# Side chains at the interface of a minibinder and a GntR family regulator

Target, a DNA-binding GntR family transcriptional regulator: MSVTGLEPLPARDERRDQPEPLMQSLHGEVLERLRDFIVEGNLSPGARVPERLLCERFGISRTPLREALKVLAFEGLIDLLPNRGARVRRIGERELTELFDVMGGLEALAGRLACEKISEEAFAALERLHHEMYGHYLRRDLHGYFACNQAIHDAIVAAADNEPLRTTYANFAGRLRRTRYAANLDDDRDRWSEAMREHEEMLDALRRRAGSEMSDILFRHLRNKHRAAAKREGQADENGVEEAVTA

Starting minibinder: SFNLSEAERETLRQFKDVLGFDPDADFSGLPRDDKRLLLRQFRRFARRYAPGSQNLIRFFESELYKQ

Here is the predicted structure of the unmutated complex.
Amino acid sequence: MSVTGLEPLPARDERRDQPEPLMQSLHGEVLERLRDFIVEGNLSPGARVPERLLCERFGISRTPLREALKVLAFEGLIDLLPNRGARVRRIGERELTELFDVMGGLEALAGRLACEKISEEAFAALERLHHEMYGHYLRRDLHGYFACNQAIHDAIVAAADNEPLRTTYANFAGRLRRTRYAANLDDDRDRWSEAMREHEEMLDALRRRAGSEMSDILFRHLRNKHRAAAKREGQADENGVEEAVTA
Amino acid sequence: SFNLSEAERETLRQFKDVLGFDPDADFSGLPRDDKRLLLRQFRRFARRYAPGSQNLIRFFESELYKQ
């Protein structure tokens, strides 16, 4: 595992002064890039985050990198220990179950509210995302598939039009993003077919504005993701330990 | 056997476009389960954007399962 596929951020325009506002903007970009890098599985669970290499790749000093790492630690993606560096957090079986239970409830509520509120335009956009996701599936483009899948769920949450829900969802979605990504790596044709049918059911319930049905579909969808993620994480731990770049 | 209207041809082109494929993409080589799922996706697309398009759907199915 390495960071060779991570492109450097554009060089900042250093103006001789202390560009504190630019530092906040750059910090946000570093955070998003680092989060995506970890979520996409470029570092195995338990692996050390290669801080010096990342500083070189991002063209930044240790301060903005360490600030991003603190945020990722708060988000539960890494463990950050004084004088021992940062490591990709390993999500245990109990924690995974608890997170999926909460996420299932949040998405079920979002689906119910979306059925009440979704505009025709937002529904049409969901249908297009669904088709795009299937196109990525046909090409075996895991990154594109995962991005579309996430965009569909984000759009359902947005259509719920409930700010506390959106904020809470975003926090837990960040914590689970790696495990959802891993669940989508399953080459099991039966699981992929089931996931597509589940999304078709979501669209049908939204069109009919069937809130209770939508709630049930989304909760079951998350349970199925949990099963796949738990199986994949167990398999990754066995293989990842052998392949991980750890000390 | 199938004579698609200009609107039906455009609908098929749009479907392939949203999937991210060229207009002349051929899906007949897909595994059987993928074909069934794809046909379901096309039926949903056509119902939304080309209502009353039974001829178009039958054409797509014929192309999907051709030898």

The site is a helical surface of the target. His131, Tyr134, Gly135 and Leu138 provide packing surfaces, among charged residues such as Glu127, Arg139, Glu200 and Asp204. The binder meets them with its first two helices and the loop between. It has 67 residues, so every residue numbered above 100 belongs to the target.

None of these binders has been made or tested; all structures and binding effects are computed. Each design is compared with the parent sequence, the best one up to that point.

## The faces of the two helices

The first design has serine in place of Leu19 and histidine in place of Gln41, and ends up binding far worse in the prediction. In the parent, Leu19 on helix 1 lies against the target's His131 and Gly135, while Gln41 on helix 2 hydrogen-bonds to His130 and Glu200. The variant has no reliable bound model, and the two effects cannot be separated.

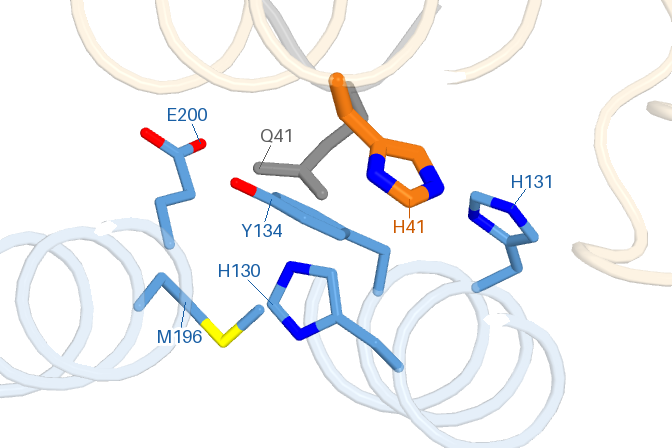
Histidine (orange) in place of Gln41 (gray), with target residues including His130, Tyr134 and Glu200 in blue. These views use one predicted model apiece and draw its polar contacts as dashes; the text follows the consensus of the predictions, so the two can differ.

With asparagine in place of Asp34, predicted recognition of the target improves. Both residues make a backbone hydrogen bond with Tyr134 and a hydrogen bond with Tyr137, but the neutral amide gives up packing against Tyr137 and a salt bridge to Arg140. Contacts also shift farther along helix 2, without clearly explaining the gain. Asn34 is carried forward.

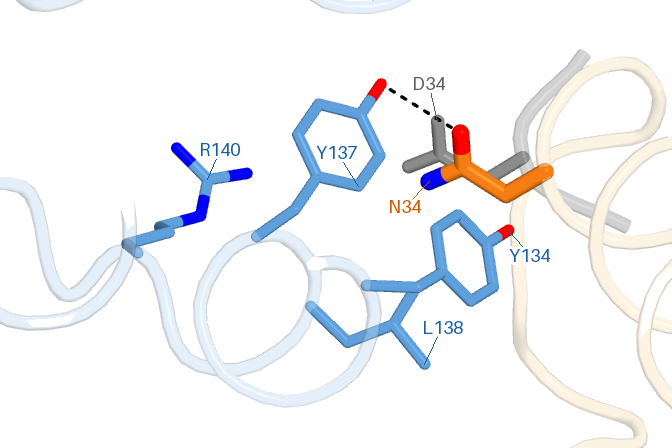
Asparagine in place of Asp34, with target Tyr134, Tyr137 and Arg140.

Asparagine in place of Val18 is predicted to render the binder far less potent. Valine rests against the target's His131 ring, and the variant cannot be placed with confidence. A polar amide is probably a poor replacement for that small hydrophobic contact.

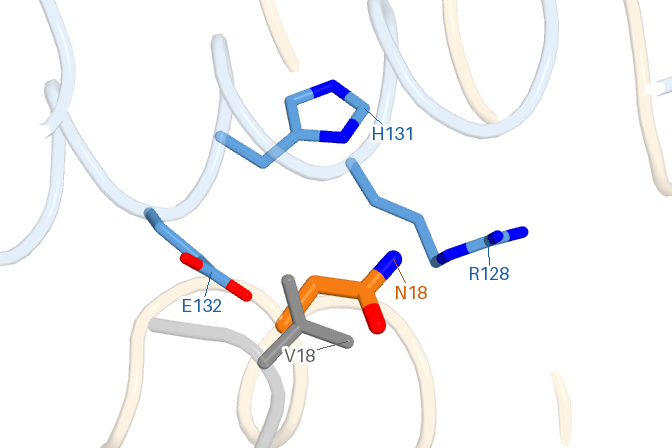
Asparagine in place of Val18, with target Arg128, His131 and Glu132.

## Along helix 2

With tryptophan in place of Arg44, modelled binding is on par with the parent's. Arginine forms salt bridges with Glu127 and Asp204 but sits near the positive Arg207. Tryptophan keeps the packing against His131 and Leu203 and hydrogen-bonds to Glu127, so relief from repulsion may balance the lost salt bridges. The parent keeps Arg44.

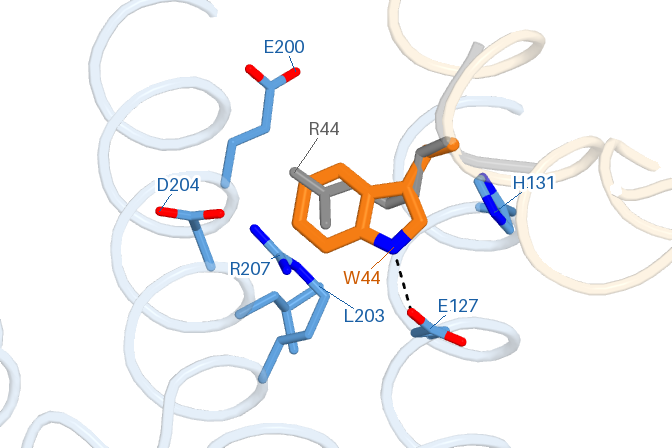
Tryptophan in place of Arg44, with target Glu127, His131, Leu203 and Asp204.

As for methionine in place of Leu37 together with alanine in place of Arg44, predicted binding ends up far better. Leucine touches only Tyr134, whereas the longer, flexible methionine also reaches Met196 and Arg197. Ala44 makes no lasting contact, and Gln41 trades its hydrogen bond to Glu200 for packing against His131. Methionine's reach is a plausible cause, though it is not examined alone. Both substitutions enter the parent sequence.

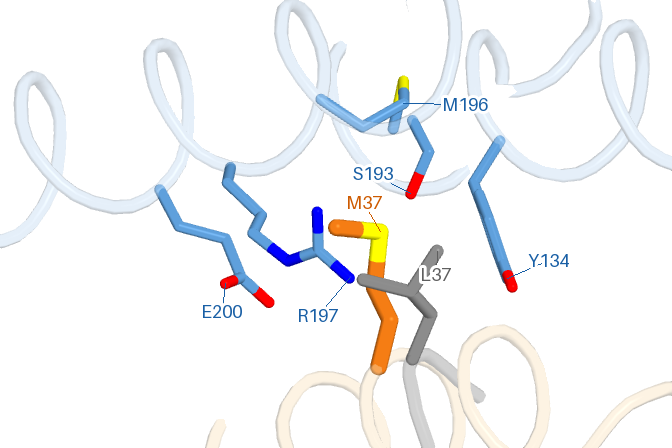
Methionine in place of Leu37, with target Tyr134, Met196 and Arg197.

In the design with alanine in place of Arg36 and serine in place of Gln41, computed recognition is poorer. Position 36 has no persistent contact either way. Serine keeps the hydrogen bond to His131 but loses the one to His130, along with the packing against His131 and Tyr134. It may be too short, although an indirect effect of Ala36 remains possible.

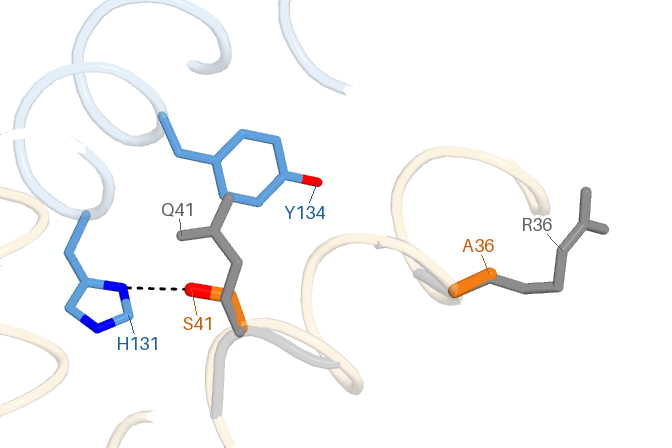
Serine in place of Gln41 and alanine in place of Arg36, with target His131 and Tyr134 and the old binder overlaid on the new pose.

Proline in place of Asp22 and arginine in place of Ala44 render the binder more potent in the prediction. The restored arginine lies along Glu127, His131 and Leu203 and pairs with Asp204, contacts that alanine cannot supply. Position 22 makes no stable contact before or after, but proline might stiffen the loop, so either substitution could contribute. Both are kept.

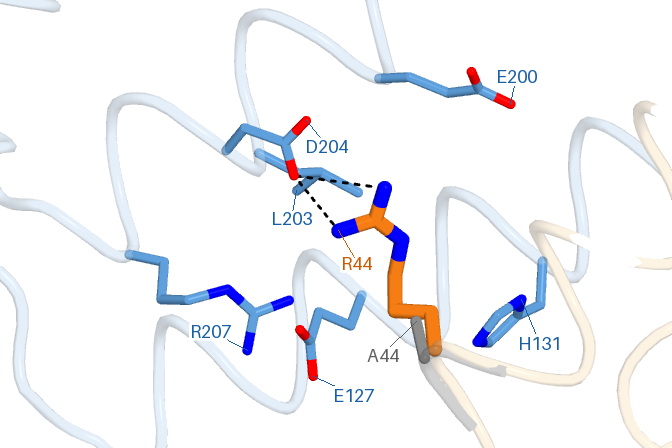
Arginine in place of Ala44, with target Glu127, His131, Leu203 and Asp204.

Expected binding with isoleucine in place of Arg48 is far worse than the parent's. Arginine forms salt bridges to Glu120 and Glu127 and touches Ala124, while isoleucine merely rests against Glu127. This acidic patch appears to call for a long, positive side chain.

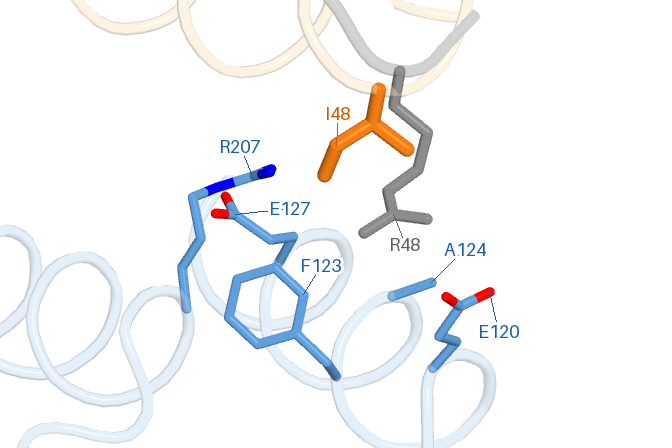
Isoleucine in place of Arg48, with target Glu120, Ala124 and Glu127.

## Around the target's His131

As for histidine in place of Leu19, the binder is predicted to bind far worse, and no dependable bound arrangement emerges. Leucine covers His131 and Gly135 and makes a backbone hydrogen bond with Arg139. Glycine leaves a shallow hollow on a helix, which probably suits an aliphatic side chain better than a rigid, polar ring.

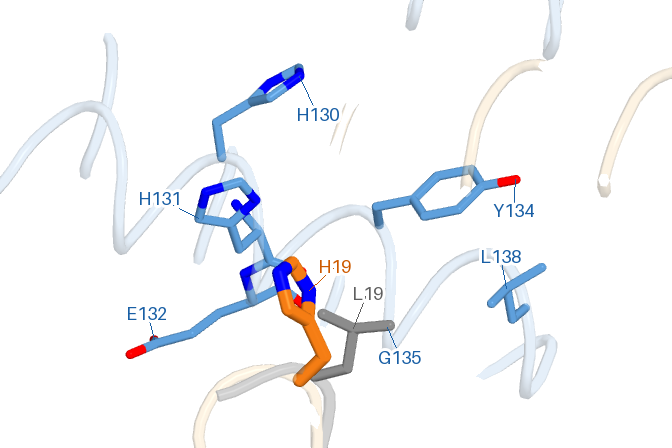
Histidine in place of Leu19, overlaid on the parent's pose, with target His131, Gly135 and Leu138.

With isoleucine in place of Val18 and glutamate in place of Arg44, modelled recognition is poorer. Isoleucine adds Glu132 to valine's contacts with Arg128 and His131. Glutamate pairs with Arg207, but loses arginine's packing and its bridge to Asp204, and brings negative charge near Glu127. The binder's Leu19 also parts from His131, and Gly20 loses its backbone hydrogen bond with Arg139. Charge reversal is a reasonable, unproven explanation.

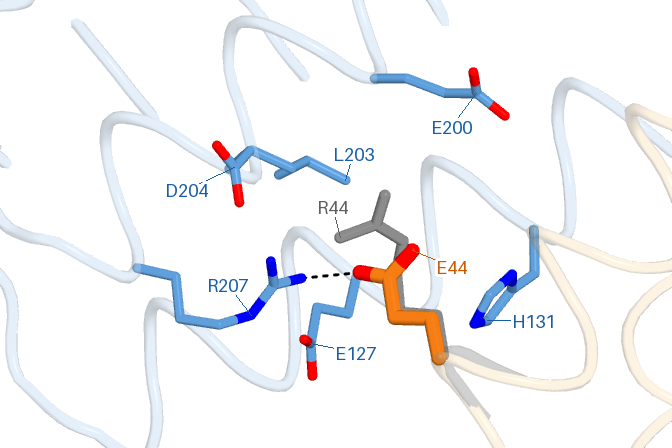
Glutamate in place of Arg44, with target Glu127, Asp204 and Arg207.

Threonine in place of Leu19 renders the binder far less potent in the computation. It retains the contacts with His131 and Arg139 but no longer reaches Gly135, while the binder's Gln41 shifts from His131 toward Glu200. Taken with the histidine result, this suggests that position 19 needs both leucine's reach and its nonpolar character.

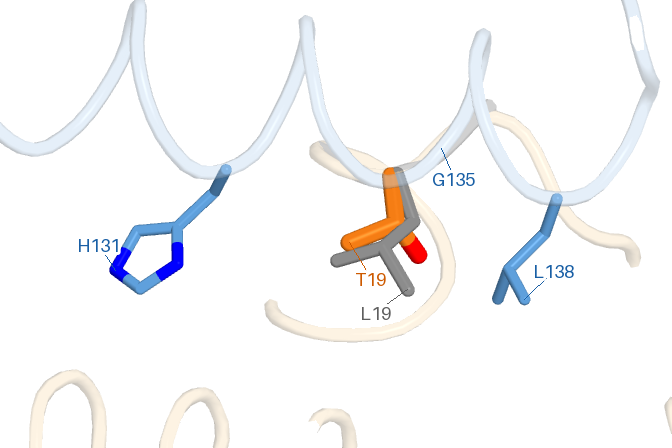
Threonine in place of Leu19, with target His131, Gly135 and Leu138.

Predicted binding with asparagine in place of Val18 and lysine in place of Arg44 is far worse than the parent's. Asn18 still touches His131 and gains a backbone-to-backbone hydrogen bond with Glu132, but loses Arg128. Lysine preserves the bridge to Asp204, lacks arginine's packing and approaches Arg207. Asn18 alone is very costly in an earlier parent, so lysine's share is uncertain.

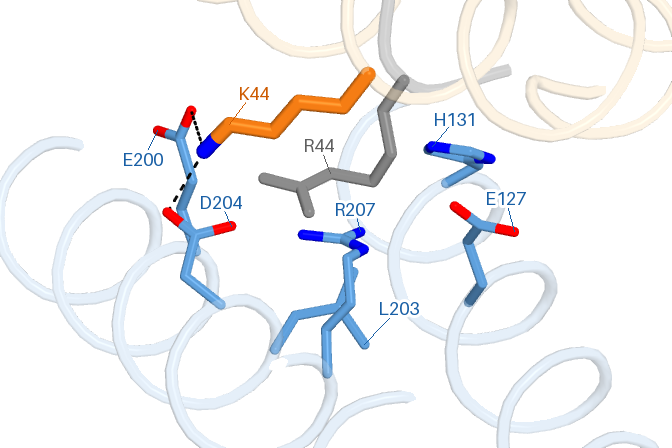
Lysine in place of Arg44, with target Glu127, Asp204 and Arg207.

## Around the target's Tyr134

As for asparagine in place of Gln41, the binder is expected to bind about as well as before. The shorter amide keeps the hydrogen bonds to His130 and His131 and the packing against His131 and Tyr134, which may explain the tolerance. An added hydrogen bond to Glu200 brings no evident benefit, and Gln41 stays.

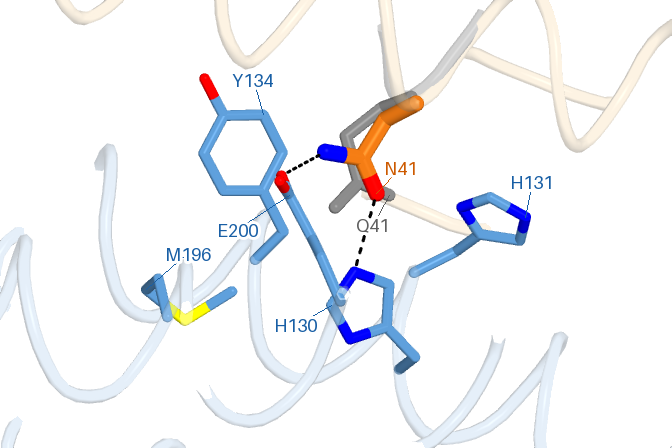
Asparagine in place of Gln41, with target His130, His131, Tyr134 and Glu200.

In the design with tyrosine in place of Val18 and lysine in place of Met37, computed recognition is far poorer, with no trustworthy model of the complex. Tyrosine may crowd valine's place against Arg128 and His131. Lysine puts a positive charge where methionine meets Tyr134, Met196 and the positive Arg197. Either could be responsible.

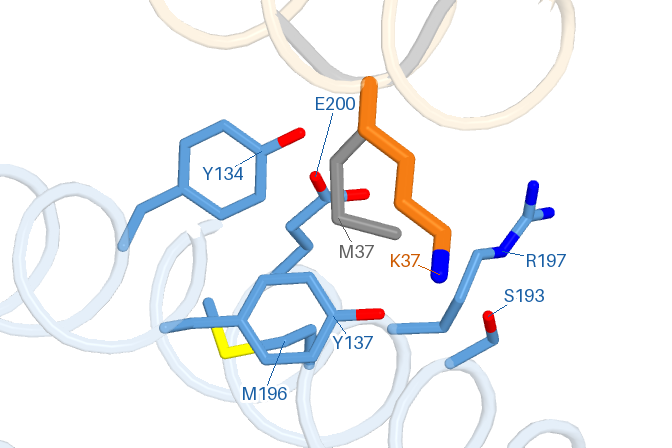
Lysine in place of Met37, overlaid on the parent's pose, with target Tyr134, Met196 and Arg197.

Methionine in place of Asn34 leaves predicted potency essentially unchanged. The backbone hydrogen bond with Tyr134 persists, and packing moves from Leu138 to Tyr137. The position seems to accept quite different side chains, and the parent retains Asn34.

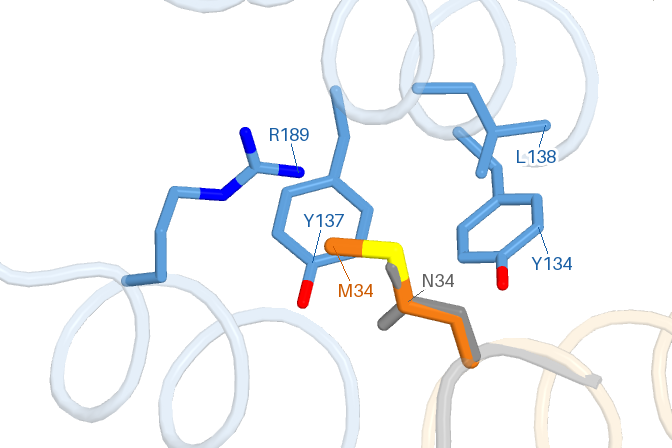
Methionine in place of Asn34, with target Tyr134, Tyr137 and Leu138.

Modelled binding with isoleucine in place of Val18 and aspartate in place of Asn34 is on par with the parent's. Isoleucine again reaches Glu132, aspartate adds a hydrogen bond and packing with Tyr137, and Gly20 loses its bond with Arg139. Since asparagine outranks aspartate in the starting sequence, the substitutions may offset each other, or that preference may depend on context. Neither is kept.

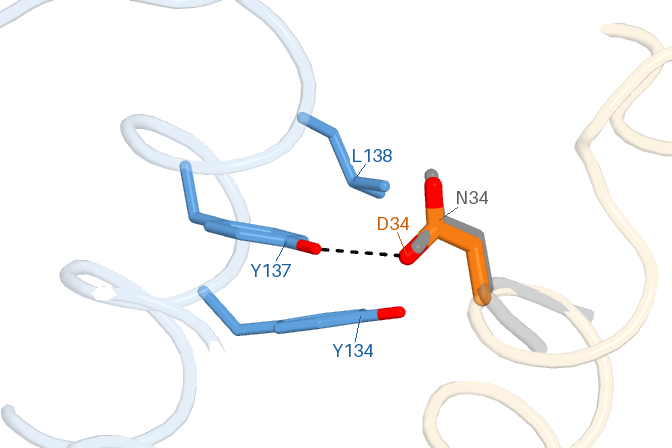
Aspartate in place of Asn34, with target Tyr134, Tyr137 and Leu138.

## The whole interface

The best design overall: SFNLSEAERETLRQFKDVLGFPPDADFSGLPRDNKRMLLRQFRRFARRYAPGSQNLIRFFESELYKQ

It differs from the start by Pro22, Asn34 and Met37, and is predicted to bind far better, with a confidently modelled interface.

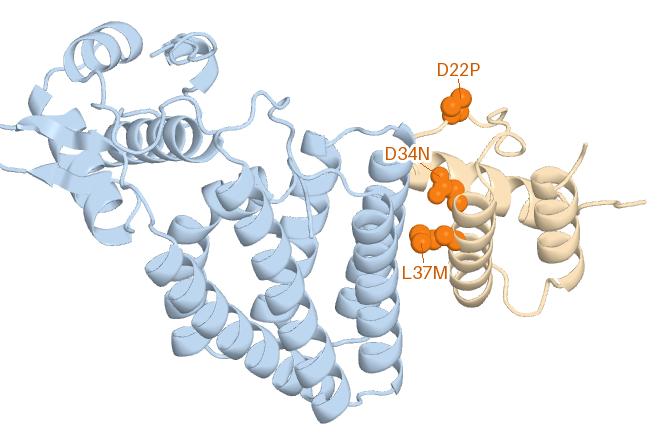
The final complex, with the target pale blue, the binder pale orange and side chains that differ from the start as orange spheres.

On the binder's helix 1, the predictions favor aliphatic side chains: leucine at 19 over the target's His131 and Gly135, and valine, or perhaps isoleucine, at 18. In the loop, Phe21 and Leu30 cover Leu138, although neither is varied here.

On helix 2, the favored designs have methionine at 37, spanning Tyr134, Met196 and Arg197, and an amide at 41 for His130 and His131. Arginine at 48 complements Glu120 and Glu127. Position 44 suits a large side chain that packs and donates hydrogen bonds, such as arginine or tryptophan, while 34 accepts asparagine or methionine.

The predictions argue against polar replacements at 18 and 19, and against exchanging Arg48 for a short hydrophobic residue. Tyrosine at 18, lysine at 37, serine at 41 and glutamate at 44 also look unfavorable, with less certainty because each appears only alongside another substitution.